# Refining a minibinder against QueD

The target was 6-carboxytetrahydropterin synthase QueD from an unclassified Candidatus Micrarchaeota organism.

Target sequence: MPSVKIYKVKTISCAHKLGLPYKSKCNEIHGHNYKIEVWAEGELNTEKMVLDYSIIGETIEMYDHKFLNDLFQPATSEMFACELLRELKKRARKANPTAKFIVRVWETGSSYAEATW

Starting binder: QRRLSAAAREAEQWRYGIRLAGRYGERAAREGDERSFDREARRLVRALRRRGYNSPKLLDFVRDAARDIGRRELERRRAQ

Here is the predicted structure of the unmutated complex.
Amino acid sequence: MPSVKIYKVKTISCAHKLGLPYKSKCNEIHGHNYKIEVWAEGELNTEKMVLDYSIIGETIEMYDHKFLNDLFQPATSEMFACELLRELKKRARKANPTAKFIVRVWETGSSYAEATW
Amino acid sequence: QRRLSAAAREAEQWRYGIRLAGRYGERAAREGDERSFDREARRLVRALRRRGYNSPKLLDFVRDAARDIGRRELERRRAQ
Repeated sequence: MPSVKIYKVKTISCAHKLGLPYKSKCNEIHGHNYKIEVWAEGELNTEKMVLDYSIIGETIEMYDHKFLNDLFQPATSEMFACELLRELKKRARKANPTAKFIVRVWETGSSYAEATW
Repeated sequence: QRRLSAAAREAEQWRYGIRLAGRYGERAAREGDERSFDREARRLVRALRRRGYNSPKLLDFVRDAARDIGRRELERRRAQ
């Protein structure tokens, strides 16, 4: 059976701050329009999908209009990618336990963190 | 009684402001008029100022966020 890859992208708006041990503007609360890209790869399920795109979209939307520090810490882009991976894996367990994910979190137009599971 | 720290007060303003940006943006999208995004963003800024949340950094971000949220939601509705 072929392994099939699907892709979804969404932009969301979040605020956050970092708790760096040194003086930095990142320790002040600020906002980003995050672009979140998700690749999901696996065997087709009984509906002949890797995963319903709505599961990916809804998972990303859980974080839209949020102060990220209330949801996970530290609220770095790296940890955001890890947080999204964990949520995607959890929500995909029933629909397709074979699904593997790549999550890319763009904090700005020129900078991203990417995590895989 | 304990007073909120300056950091806690700032976090509350941002939490409140960005939550409202979501609401105002979605309201603008339901109206469907391109002018509604700017109108609702202005209403958002006025509402935050009335509450005493006057940080220029906060107001600049949430104004833009409300417009962006509204446009994303309108595009989603049109794709259905």

Every structure and outcome here is a computer prediction, and none was measured.

Round 1. Replacing F to V at position 61 and R to M at position 72 made the binder rank far worse than the starting design, the first baseline. The variant had no reliable pose. Binder F61, in helix 3, had rested on target C14, G31 and H32, while R72 had hydrogen-bonded to the target's T11 backbone and formed a salt bridge with its D64. Valine lacks the broad ring and methionine the charge, so either loss could have mattered.

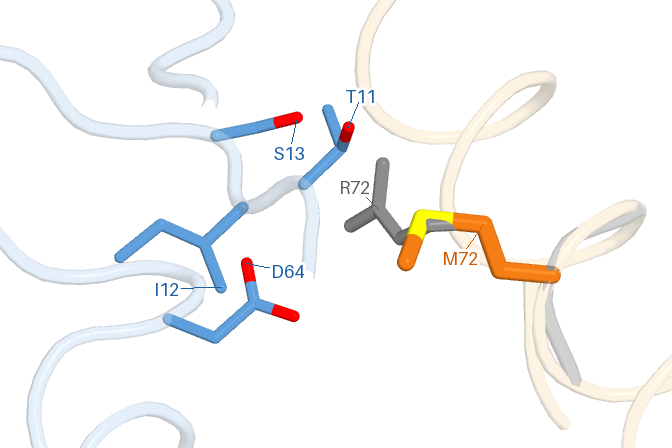
R to M at position 72, overlaid on the earlier pose near target T11, I12 and D64, with the old side chain gray, the new one orange and target residues blue. Only one of the repeated predictions is pictured each time, with dashes for its possible hydrogen bonds; the discussion ignores those that don't recur across predictions.

Round 2. With R to K at position 15 and F to L at position 61, the design ranked far worse and could not be placed with confidence. Binder R15, in helix 1, had lain against target F67 and paired with target D70. Lysine kept the charge but not arginine's flat end, and leucine stayed hydrophobic without a ring, suggesting that shape mattered at one or both sites.

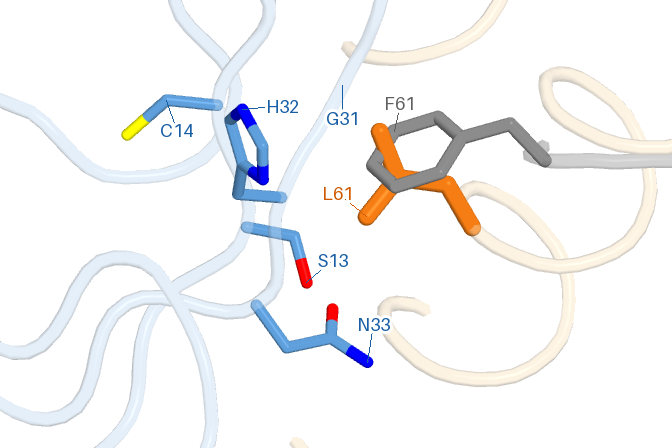
F to L at position 61, beside target C14, G31 and H32.

Round 3. The replacements W to F at position 14 and D to R at position 60 ranked far worse, leaving the binding mode uncertain. Binder W14 had covered target A15, I29 and H30, a patch the smaller ring might not span. Binder D60 had no lasting target contact, though its charge reversal could also have contributed.

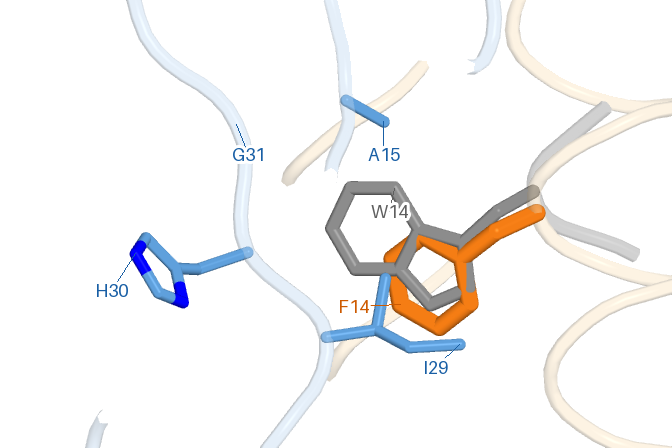
W to F at position 14, beside target A15, I29 and H30.

Round 4. Changing E to K at position 10 and F to Y at position 61 ranked worse. Binder K10 only grazed target I29, where E10 had packed. Y61 stayed on target G31 and H32 and hydrogen-bonded to the backbone of C14 and H32, but no longer packed against C14. The new bonds apparently did not make up for the lost packing or the cost of burying a hydroxyl.

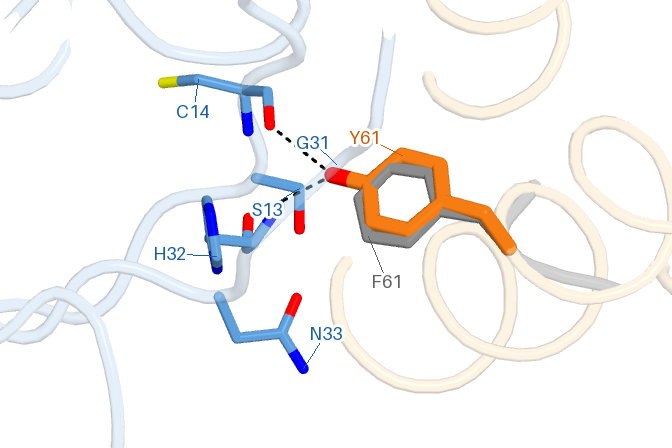
F to Y at position 61, beside target C14, G31 and H32.

Round 5. A variant carrying A to W at position 11, F to S at position 61 and A to Y at position 65 ranked far worse. No dependable pose emerged. Binder A11 had sat against target F67 and A65 had brushed target S13. Large rings may have crowded those spots, while serine removed the ring at 61.

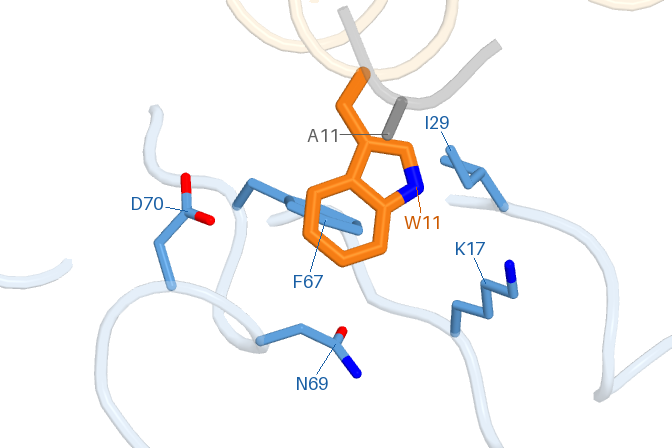
A to W at position 11, near target I29, F67 and D70.

Round 6. Combining F to L at position 61 with R to T at position 72 ranked far worse, again without a trustworthy pose. Threonine was probably too short to reproduce the binder arginine's links to target T11 and D64. Leucine at 61 had now fared poorly with different partners, which cast suspicion on losing the ring.

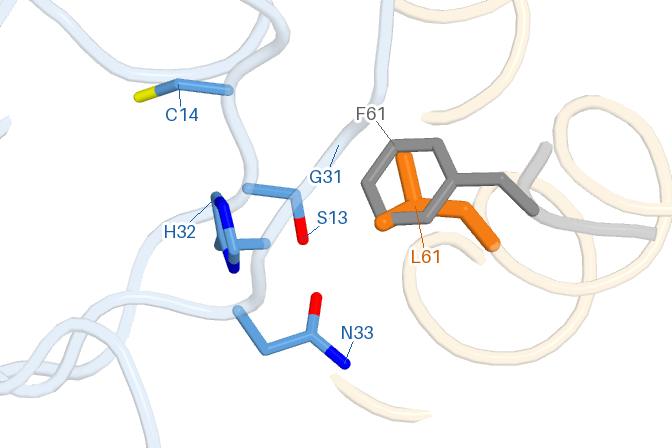
F to L at position 61, with target S13, C14, G31 and H32.

Round 7. Together, A to E at position 8, I to L at position 18 and A to S at position 65 ranked better and became the baseline. Binder L18 kept the isoleucine's packing on target H65 and K66 but left C14. S65 lightly touched target S13 and N33, and position 8 stayed clear of the target. Binder F61 gained packing on target S13 and R15 on D70, while binder D68 lost its hydrogen bond to N33. The helices may have settled more snugly, but no single replacement could be credited.

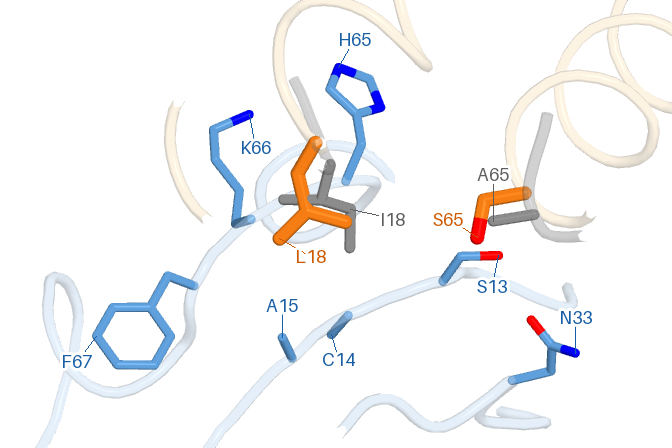
I to L at position 18 and A to S at position 65, near target S13, N33, H65 and K66.

Round 8. The pair A to V at position 11 and L to M at position 18 ranked worse. Binder V11 reached target I29 as well as F67, and M18 exchanged target K66 for C14 and A15 while keeping H65. The extra contacts did not explain the decline. Valine's poor fit to helices or methionine's flexibility might have.

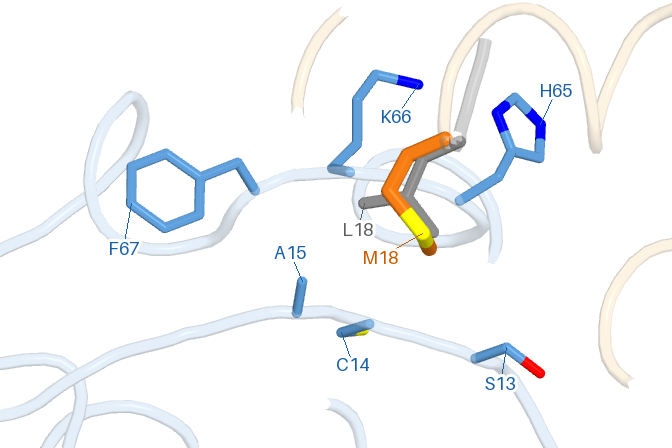
L to M at position 18, near target C14, A15, H65 and K66.

Round 9. After R to T at position 15 and F to D at position 61, the binder ranked far worse and its placement was unresolved. Threonine could not keep the salt bridge to target D70, and aspartate offered a small, charged group to a patch of the target that had held a nonpolar ring.

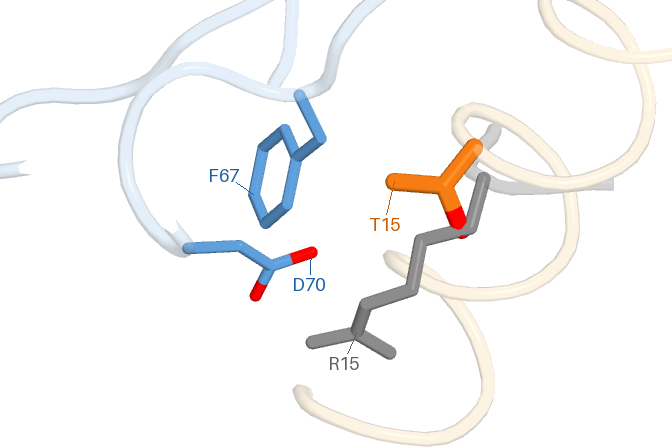
R to T at position 15, overlaid on the earlier pose near target F67 and D70.

Round 10. Introducing E to F at position 10 and G to L at position 22 ranked far worse. Binder F10 still lay on target I29, and L22 pressed on target H65, which glycine had only skimmed. Binder S65 gained a hydrogen bond to H65, but L18 lost target K66 and K57 lost its bond to the target's I29 backbone. The added bulk may have nudged the binder out of position.

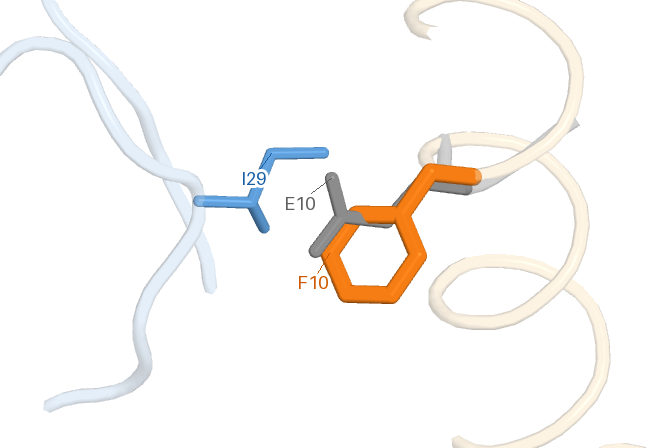
E to F at position 10, beside target I29.

Round 11. The set of W to F at position 14, K to P at position 57 and R to H at position 76 ranked far worse, with no convincing pose. Binder K57 had formed a salt bridge with target E28 and a hydrogen bond to the I29 backbone. Proline could supply neither and might have distorted helix 3. The ring at 14 also shrank again, whereas binder R76 had hardly reached target E61.

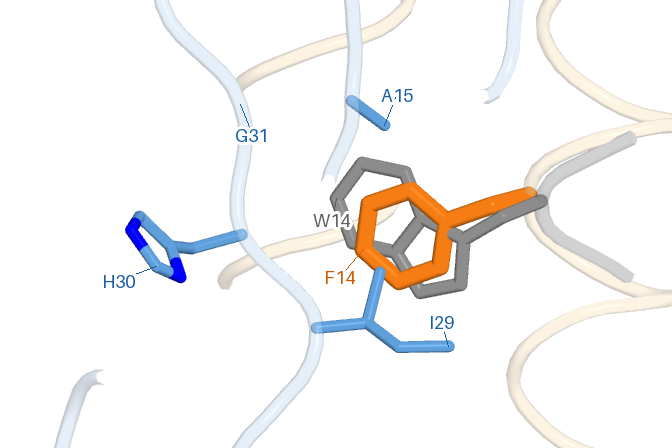
W to F at position 14, with target A15, I29, H30 and G31.

Round 12. Making E to D at position 10, L to I at position 18 and R to N at position 72 ranked far worse. The binder's shorter D10 and N72 scarcely reached target I29 and T11, respectively, and the salt bridge to target D64 vanished. I18 traded target K66 for C14, and binder A11 came off target F67. Although binder S65 gained a bond to target H65, the interface seemed to loosen at both ends.

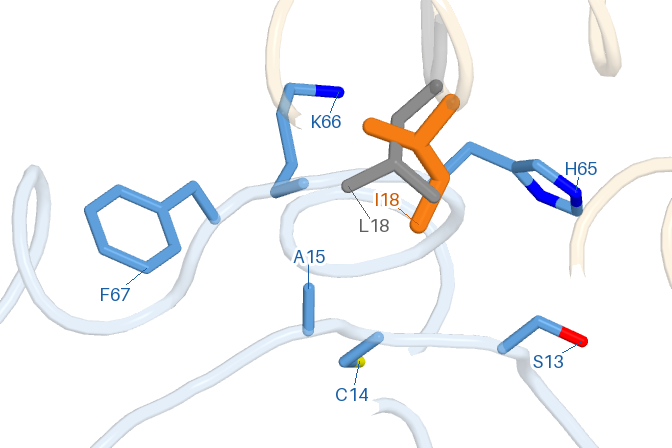
L to I at position 18, near target C14, H65 and K66.

Round 13. With E to A at position 31 and I to S at position 69, the design ranked better and took over as the baseline. Position 31 lay off the interface, and binder S69 only brushed target H65, where isoleucine had packed. Binder S65 gained a hydrogen bond to target S13, while F61 lost target C14 and R72 lost its salt bridge to D64. The contacts did not clearly account for the gain, but those lost interactions appeared dispensable.

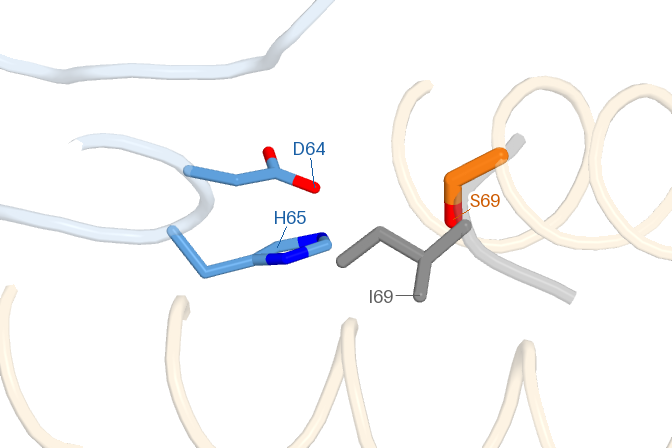
I to S at position 69, near target D64 and H65.

Round 14. The replacements A to P at position 6 and F to L at position 37 ranked better and were carried forward. Neither site, in helices 1 and 2 respectively, held a steady target contact. Elsewhere, binder S65 gained a hydrogen bond to target H65, and L18 lost a contact with target A15. Any benefit was probably indirect, through the binder's own fold.

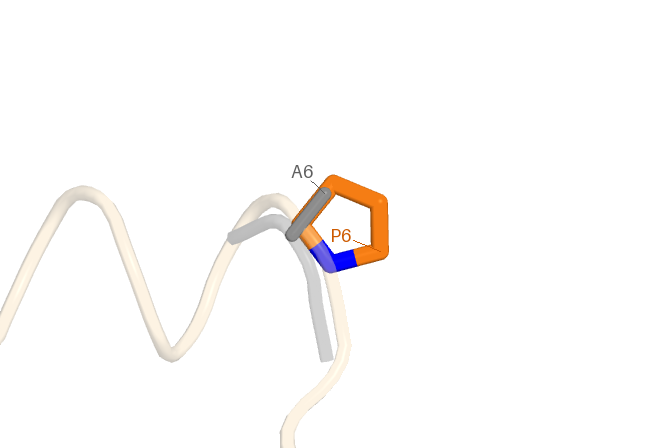
A to P at position 6, with no target residue near enough to show.

Round 15. Pairing A to W at position 7 with F to H at position 61 ranked far worse. Binder W7 made new contacts with target K17 and F67. H61 stayed on target G31 and H32 and swapped packing on S13 for a hydrogen bond. As with tyrosine, a more polar ring may have suited this patch less well, though the tryptophan could have shared the blame.

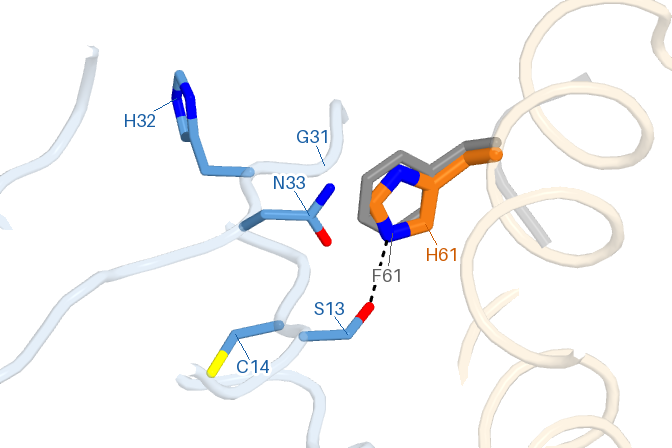
F to H at position 61, beside target S13, G31 and H32.

Round 16. Changing S to M at position 69 and R to E at position 72 ranked about the same, so the baseline stayed. Binder M69 spread over target T11, I12, S13 and N33, and E72 hydrogen-bonded to T11 without arginine's packing. Binder S65 shifted a bond from target H65 to N33, and F61 left S13. Gains and losses may have cancelled, and a positive charge at 72 was not essential in this setting.

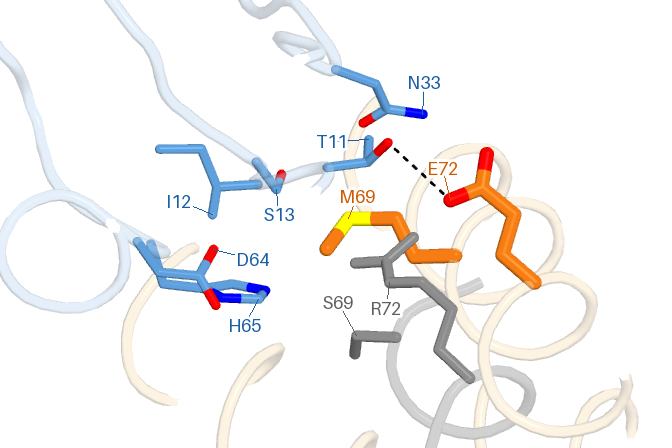
S to M at position 69 and R to E at position 72, near target T11, I12, S13 and N33.

Round 17. A design with A to V at position 11 and K to Q at position 57 ranked worse. Binder V11 kept target F67, but R15 slipped off it. Neutral Q57 lost the salt bridge to target E28 and the bond to the I29 backbone. That was a plausible cause, although valine at 11 had also accompanied the decline in round 8.

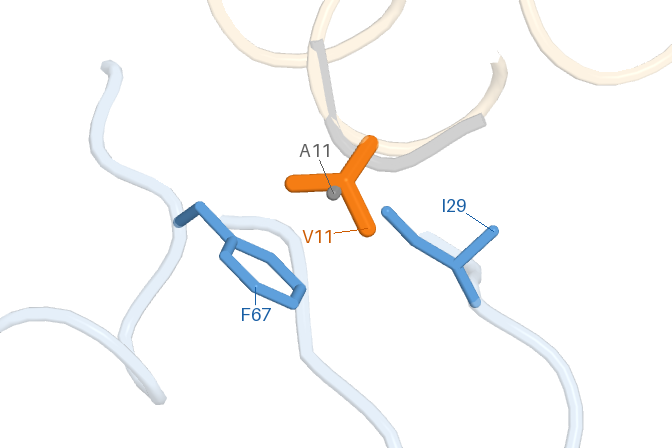
A to V at position 11, near target I29 and F67.

The best design was the baseline from round 14, combining the replacements of rounds 7, 13 and 14. It ranked far better than the start, with a confidently predicted interface.

Final binder: QRRLSPAEREAEQWRYGLRLAGRYGERAARAGDERSLDREARRLVRALRRRGYNSPKLLDFVRDSARDSGRRELERRRAQ

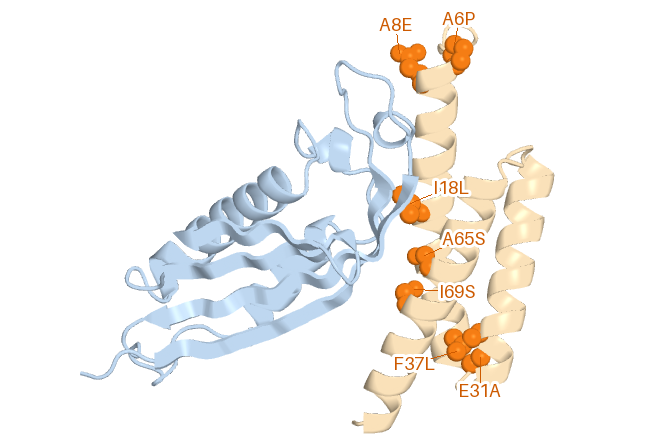
The final complex, with the target pale blue, the binder pale orange and side chains that differ from the start as orange spheres.

Because replacements always came in groups, preferences at single positions remain inferences. On binder helix 1, the predictions favor long E10 against target I29, small A11 against F67, broad W14 over A15, I29 and H30, R15 on F67 and D70, and hydrophobic L18 on H65 and K66.

On helix 3, they favor positive K57 for target E28 and the I29 backbone, a nonpolar ring at 61 over S13, G31 and H32, small polar S65 bonding to S13 and H65, and a side chain at 72 that can hydrogen-bond to T11. They weigh against replacing binder F61, shrinking W14, removing the charge at 15 or 57, and adding bulk at 7, 11, 22 or 65. For this target, the predictions favor preserving these anchors while making modest changes around them and away from the interface.